# Fitting a nanobody to a bacterial carrier domain

The target, a bacterial carrier domain-containing protein, presented a largely helical surface on which exposed phenylalanines lay among aspartates, a glutamate and arginines. The chemical problem was to cover the nonpolar rings while leaving the nearby charges with water or suitable partners. All structures and binding effects described here were predicted by computation, with no experimental measurement behind them.

Target sequence: MSNSVQTQTSTQEELEQWVLTTCRDLGLTVETAADDFFEAGGTSLTAIRLIAQAEETYGEDALTPDDLFARSAVRDIAASILQNDRD

Starting nanobody (VHH) sequence: QVQLVESGGGLVQAGGSLRLSCAASGYTFSILAMGWYRQAPGKERELVAGIVSFSGSIYYADSVKGRFTISRDNAKNTVYLQMNSLKPEDTAVYYCAAIADFGNIKKYWGQGTQVTVSS

The two are predicted to dock like this:
């Protein structure tokens, strides 16, 4: 992969992988980007931890509680992080 | 614990409008967020619009921004989706969903209502 940086498709896919890995580390049973944080076993505690990890990795307000509760599928969490990085 | 009942689906010509309703019943004081999802044949379910109960924040999919409006009537525990300028691409089964906390957080789904947009 020595091509110039591919824009949004690569960034969204990378964030989906990050969300999947992070959710699994928190004990959730997620397999694909279509899986839902809360249906996979997410709790208030794991939500707080996911938000904190996103902020550590991607910056302040990278993922908010509002984002997570409104759009809780892995792909949508990744999209929230991507969108918030652009503000 | 929470039951969701959708209504308002149907067949409409392109450019037309429909209004979907989702009435929540049961332990509705525990609802943290509600929203609309859709699934077209052969596609994954996608978020269309969502509303967060504790903040009032509203989210839309890019494909529906400016055409669809989500709203809430807290007195009736009902969420609406006003769908304007409908396109054939909006054809899908639309599902209401709610996230509620009863000690454990769970996501609840309605049975779905078909929306068909013909050209």
């Amino acid at each position: 992969m020595s091509n110039s940086v591919q824009t949004q498709t690569s960034t969204q896919e990378e964030l989906e992988q990050w969300v999947l890995t992070t959710c699994r580390d928190l004990g959730l049973t997620v397999e694909t980007a279509a899986d839902d944080f809360f249906e996979a076993g997410g709790t208030s505690l794991t939500a707080i931890r996911l938000i904190a990890q996103a902020e550590e990795t991607y910056g302040e307000d990278a993922l908010t509680p509002d984002d997570l509760f409104a759009r809780s599928a892995v792909r949508d969490i990744a999209a929230s992080i991507l969108q918030n990085d652009r503000d | 614990q929470v039951q969701l009942v959708e209504s308002g689906g149907g067949l409409v010509q392109a450019g037309g409008s429909l209004r979907l309703s989702c009435a929540a019943s049961g332990y509705t004081f525990s609802i943290l967020a509600m929203g609309w999802y859709r699934q077209a044949p052969g596609k994954e379910r996608e978020l269309v619009a969502g509303i967060v109960s504790f903040s009032g924040s509203i989210y839309y999919a890019d494909s529906v921004k400016g055409r669809f409006t989500i709203s809430r009537d807290n007195a009736k525990n009902t969420v609406y989706l006003q769908m304007n300028s409908l396109k054939p691409e909006d054809t899908a089964v639309y599902y209401c969903a709610a996230i509620a906390d009863f000690g454990n957080i769970k996501k609840y789904w309605g049975q779905g209502t078909q929306v068909t947009v013909s050209s």

Residues are numbered sequentially along each chain, without an antibody numbering scheme.

In the starting model, nanobody L32 and A33 (CDR1), F54 (CDR2), and I99 and I105 (CDR3) gathered around target F69. CDR2 also followed the target from D66 to R71, while nanobody K107 and W109 met target D36 and E39. Each variant carried mutations in the nanobody and was compared with the current lead, initially the starting design.

## The phenylalanine patch and its CDR2 border

The mutation I99G gave a large predicted loss. In CDR3, I99 had rested against target F38 and F69, and the glycine variant could not be placed reliably on the target. Glycine has no side chain, so it probably left a gap beside the rings and made the loop more flexible.

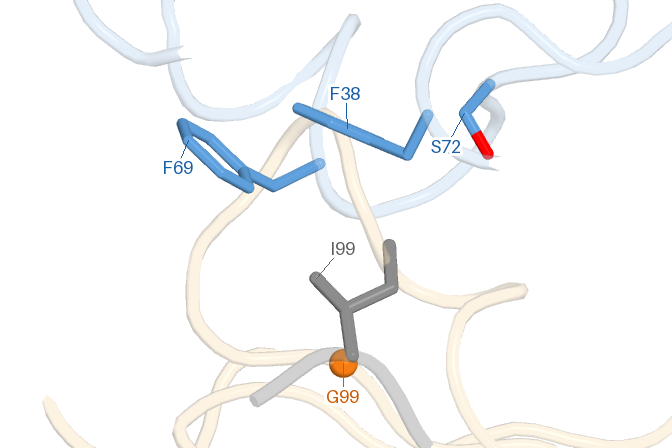
I99G superimposed on the lead's pose near target F38, F69 and S72, with old side chains gray, new ones orange and target residues blue. These views use one predicted model apiece and draw its polar contacts as dashes; the text goes by what most predictions agree on, which may be fewer bonds.

With V52A and Y59L together in CDR2, computed binding went down sharply. V52 had touched target D66 and A70, while Y59 lay along D66, D67, A70 and R71 and hydrogen-bonded to D67. No dependable complex emerged. Both replacements were smaller, and leucine lacks tyrosine's hydroxyl, but their effects could not be separated.

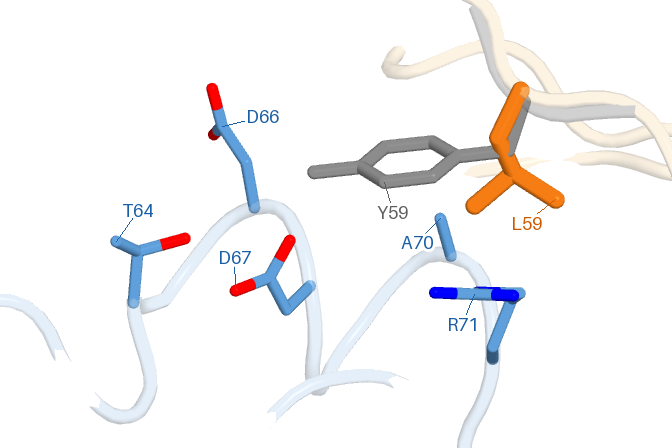
Y59L superimposed on the lead's pose, with target T64, D66, D67, A70 and R71.

L32K, in CDR1, came out behind in the prediction. Lysine still touched target F69, as leucine had, so the contacts alone did not explain the loss. One possibility was the cost of bringing a charged group toward a nonpolar patch.

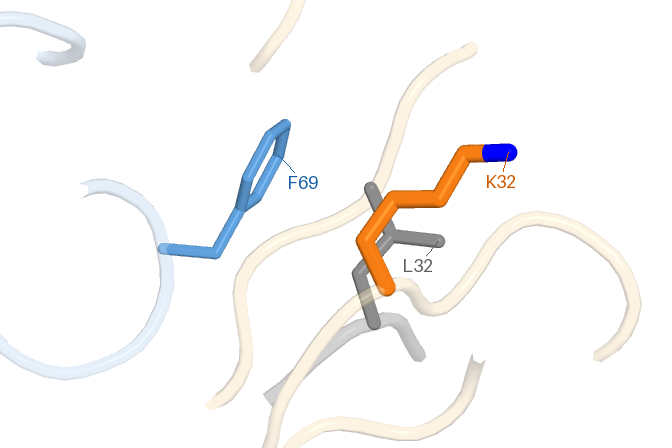
L32K beside target F69.

The CDR2 pair S57D and Y59S was expected to reduce affinity greatly. S57 had hydrogen-bonded to target D66, and the ring of Y59 had covered the stretch beside it. The variant's position was uncertain. Aspartate may have repelled D66, and serine could hardly span the surface that tyrosine had covered.

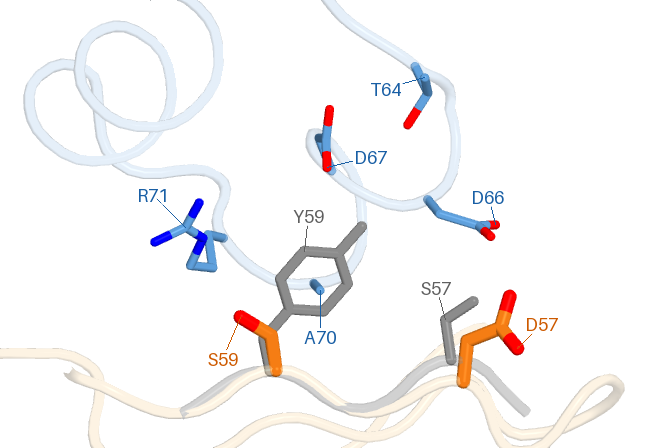
S57D and Y59S superimposed on the lead's pose, with target T64, D66, D67, A70 and R71.

## Around target A70 and F38

G50A and S53F, both in CDR2, produced a predicted gain. Neither original residue had made a persistent contact with the target. The new methyl group of A50 reached target A70, whereas F53 still had no lasting partner. Filling a small space beside A70 was a plausible explanation, although F53 might have helped by shaping the loop. This variant became the current lead.

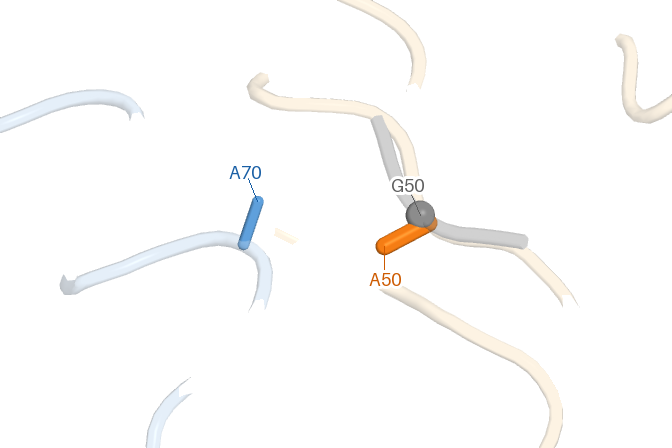
G50A next to target A70.

Combining the reversion A50G with I105V in CDR3 sent computed binding far down. Position 50 lost its contact with target A70. I105 had reached target F38, S44 and F69, but the shorter valine kept only F38. Nonpolar contact thus thinned in both places, and neither mutation could be blamed alone.

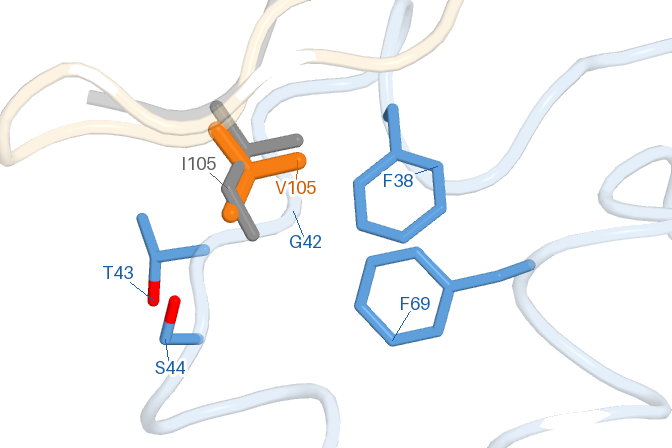
I105V with target F38, G42, T43, S44 and F69.

A variant carrying V52Y and S57Y finished far behind the current lead in the prediction. V52 had fitted against target D66 and A70, and S57 had hydrogen-bonded to D66. The model gave no trustworthy placement. Adding both rings so close together may have crowded the target helix, which did not show that either was unacceptable alone.

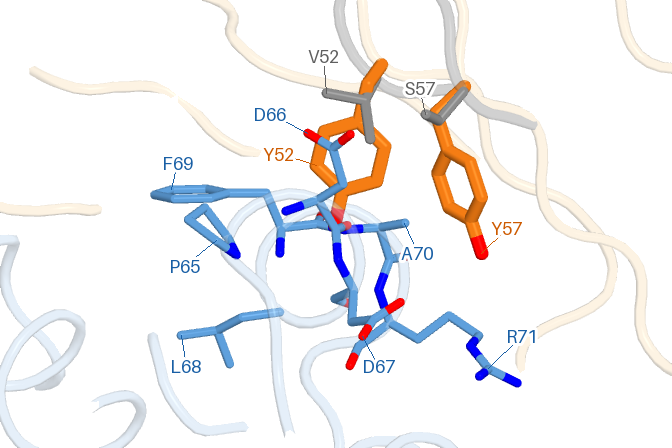
V52Y and S57Y superimposed on the lead's pose, with target P65, D66, D67, L68, F69, A70 and R71.

A large predicted loss followed A50Y with V52T. Both original side chains had touched target A70, with V52 also meeting D66, and the variant's binding geometry was unresolved. Tyrosine may have been too large for a space that suited a methyl group. Threonine kept roughly the shape of valine but brought a hydroxyl into a nonpolar contact.

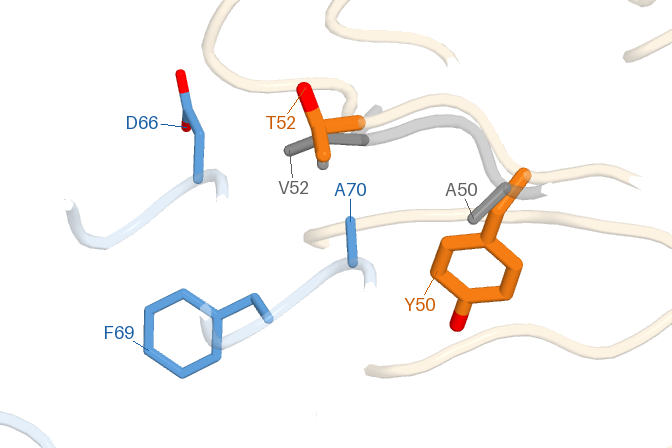
A50Y and V52T with target D66, F69 and A70.

## CDR3 and the rim at target D66

For S55L in CDR2 with I99V in CDR3, computed binding went down. Leucine touched target D66 but could not reproduce serine's hydrogen bond, and valine kept target F38 while losing F69. Nanobody S57 also lost its close packing against target D66, as did nanobody K107 against target E39, suggesting that the disturbance had spread.

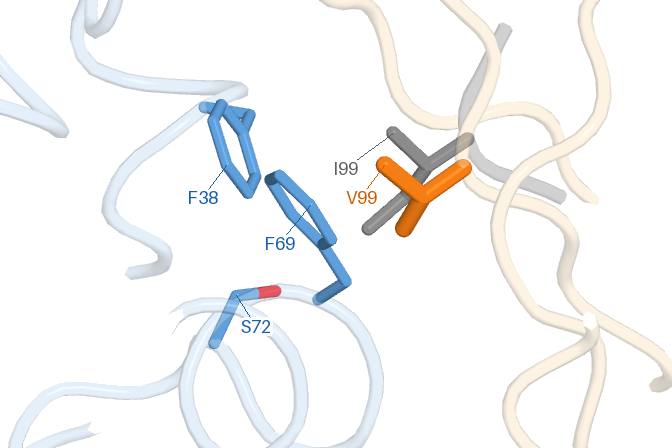
I99V near target F38, F69 and S72.

K107H, a single CDR3 mutation, was expected to reduce affinity substantially. Lysine had formed a salt bridge with target D36, lain against E39 and hydrogen-bonded to S72. With histidine, the complex could not be modelled with confidence. Being shorter and mostly uncharged at neutral pH, histidine probably offered neither the reach nor the charge that this acidic corner favored.

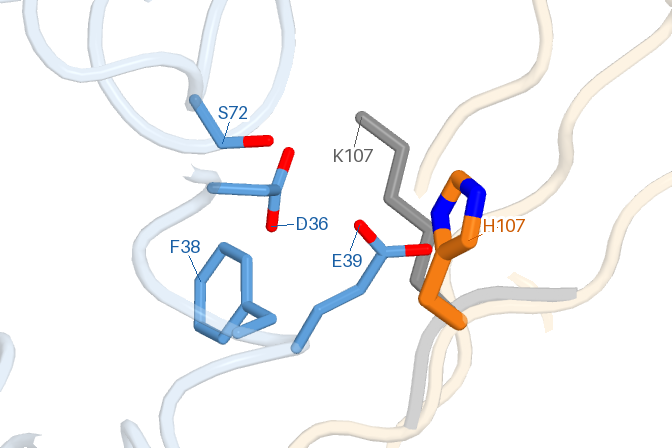
K107H superimposed on the lead's pose, with target D36, F38, E39 and S72.

The prediction put S57D with D101E far behind. S57 had been hydrogen-bonded to target D66, while D101 in CDR3 only grazed target S44. No reliable arrangement was found. This repeated the earlier result with aspartate at 57 and was consistent with repulsion from D66, though S57D again had a companion mutation.

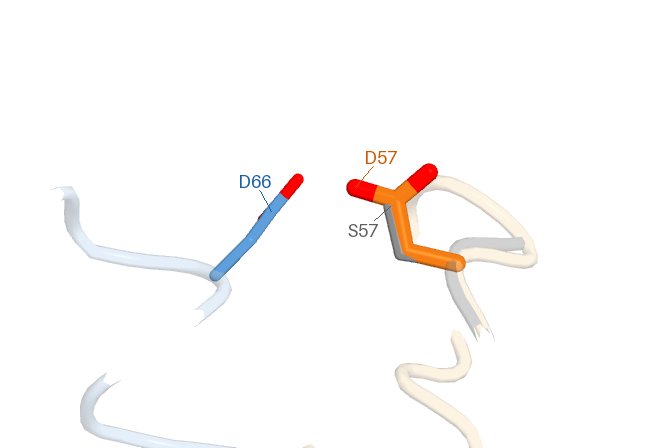
S57D superimposed on the lead's pose beside target D66.

A33R in CDR1 with I99L in CDR3 brought a steep predicted loss. Arginine gained a hydrogen bond to the backbone of target A70 but gave up alanine's contact with F69. Leucine, the same size as isoleucine but differently branched, retained only target F38. The hydrogen bond from nanobody W109 to target E39 also vanished. The new bond apparently did not make up for these losses.

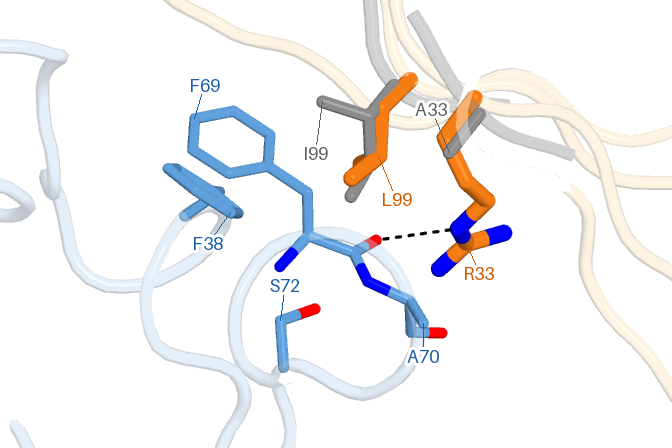
A33R and I99L with target F38, F69, A70 and S72.

Computed binding fell steeply with I99E alone. A carboxylate replaced the hydrocarbon that had met target F38 and F69, and the variant had no well-defined placement. Removing that charge from water was probably costly. Together with the glycine, valine and leucine variants, this suggested that position 99 needed both the nonpolar character and the shape of isoleucine.

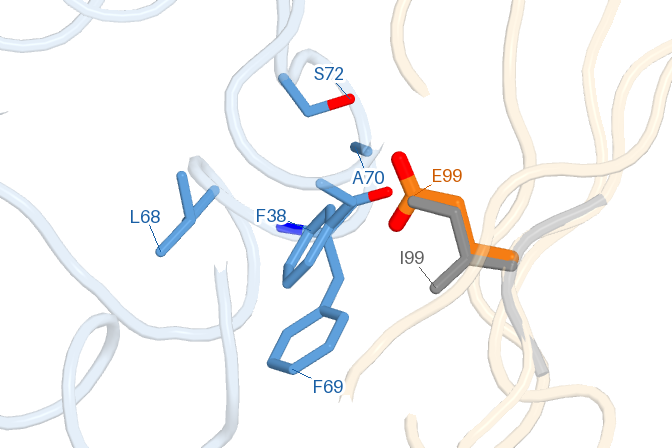
I99E superimposed on the lead's pose, with target F38, L68, F69, A70 and S72.

S55K came out behind the current lead in the prediction. Although opposite in charge to target D66, lysine merely brushed it, and serine's hydrogen bond was gone. Nanobody I99 also slipped away from target F69. A short hydrogen-bond donor seemed to fit this spot better than a long, flexible cation.

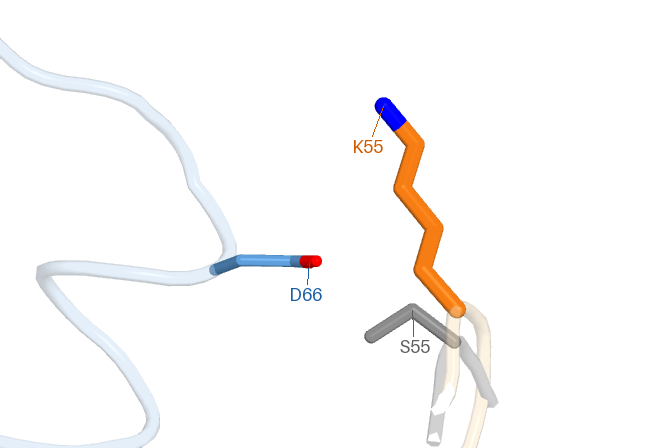
S55K beside target D66.

## CDR2 along target A70 and R71

A50S was expected to enhance affinity. Serine preserved alanine's contact with target A70 and added a hydrogen bond to that residue's backbone. Because this was the only mutation, the gain could be assigned to it, most likely because a hydroxyl found a partner while adding little bulk. The variant became the current lead.

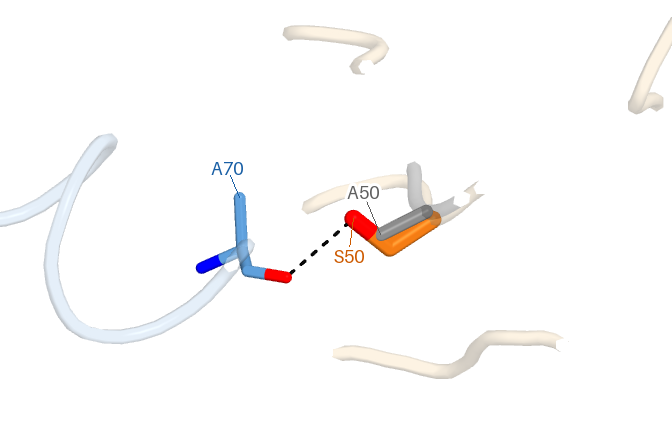
A50S next to target A70.

With S57Y and Y59W, computed binding went up. Y57 exchanged serine's hydrogen bond to target D66 for a broader contact over D66 and A70. In the current lead, Y59 had been touching only target R71, and tryptophan kept that contact. Its larger ring may have suited the flat, charged end of arginine, but the credit belonged to the pair. Tyrosine at 57 was therefore acceptable in this setting, which shifted suspicion for the earlier loss toward V52Y or its combination with S57Y. Both mutations were carried forward into the new lead.

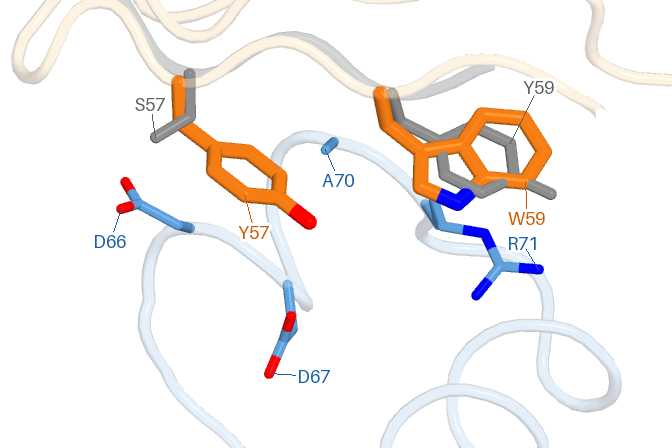
S57Y and Y59W with target D66, D67, A70 and R71.

## Both flanks of target F69

L32F together with S55R gave a large predicted loss. Phenylalanine maintained leucine's contact with target F69, and arginine replaced serine's hydrogen bond with a salt bridge to target D66. However, nanobody F54 lost touch with target P65. The local contacts did not account well for so large a drop, although the bulkier side chains may have shifted CDR2.

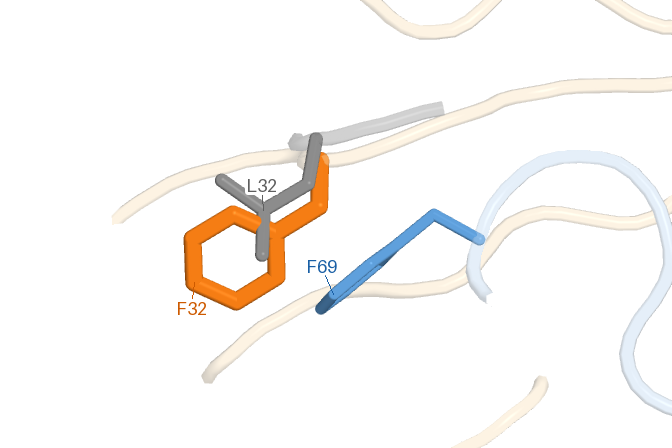
L32F beside target F69.

W59D with I105L came out far behind in the prediction. Aspartate stayed against target R71 and formed a salt bridge with it. Leucine kept target F38, T43 and F69 but lost S44, and nanobody F54 again parted from target P65. An exposed ion pair may have been a poor substitute for a broad ring, though the altered branching at 105 could also have contributed.

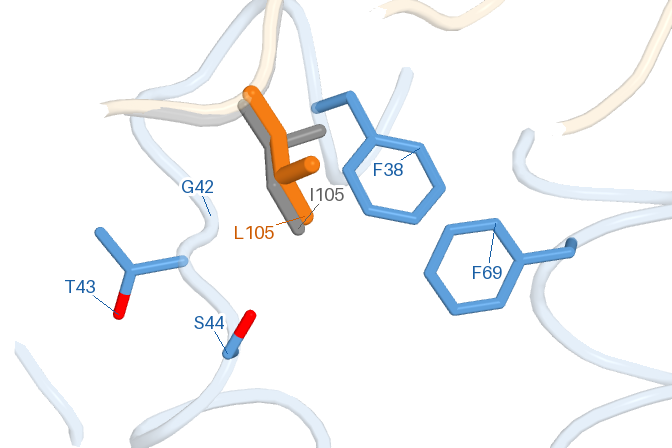
I105L with target F38, G42, T43, S44 and F69.

## The assembled interface

The best design overall was the lead that emerged from S57Y and Y59W. It differed from the start by G50S, S53F, S57Y and Y59W, all in CDR2. Its predicted binding was far better than that of the starting design, and its interface was modelled with confidence.

Final nanobody sequence: QVQLVESGGGLVQAGGSLRLSCAASGYTFSILAMGWYRQAPGKERELVASIVFFSGYIWYADSVKGRFTISRDNAKNTVYLQMNSLKPEDTAVYYCAAIADFGNIKKYWGQGTQVTVSS

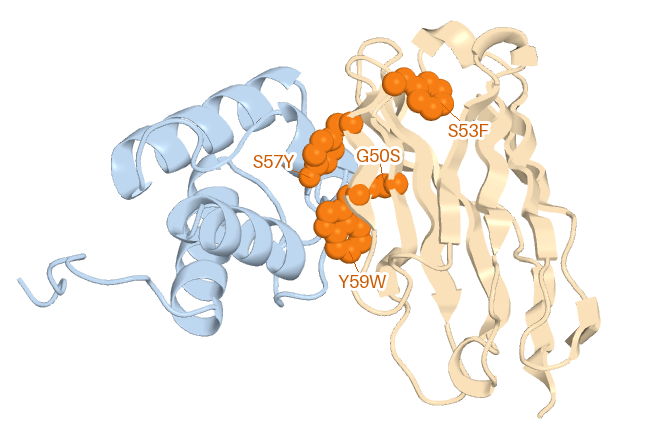
The whole final complex, with the target pale blue, the nanobody pale orange and side chains that differ from the start as orange spheres.

## What this target wants from a binder

The predictions favored a close, nonpolar cover for target F38 and F69. Nanobody I99 and I105 reached both rings, while L32, A33, V52 and F54 surrounded F69. Isoleucine was preferred at 99 and probably at 105, although 105 was only changed alongside other positions.

Along target D66 to R71, the predictions favored small side chains at some nanobody positions and rings at others. Serine at 50 bonded to the backbone of target A70, compact V52 sat against the helix, and serine at 55 bonded to target D66. Y57 and W59, favored as a pair, covered target D66, A70 and R71. Nanobody F53 was retained, but its own contribution was unknown.

At the polar edge, the predictions favored lysine at nanobody position 107, with the length and charge to engage target D36, E39 and S72. The framework added a hydrogen bond from W109 to target E39, a salt bridge from E44 to target R75, and a contact between L47 and target R71, none of which was tested by mutation.

The predictions argued against charge at nanobody positions 32 and 99, against shortening I99, and against long side chains at 55. With less certainty, since these came in pairs, they also disfavored bulk at 33, 50 or 52, aspartate at 57, and removal of the ring at 59. Variants that gained a salt bridge or hydrogen bond while giving up existing packing came out behind in predicted binding, whereas the hydrogen bond at 50 was added with the surrounding fit intact.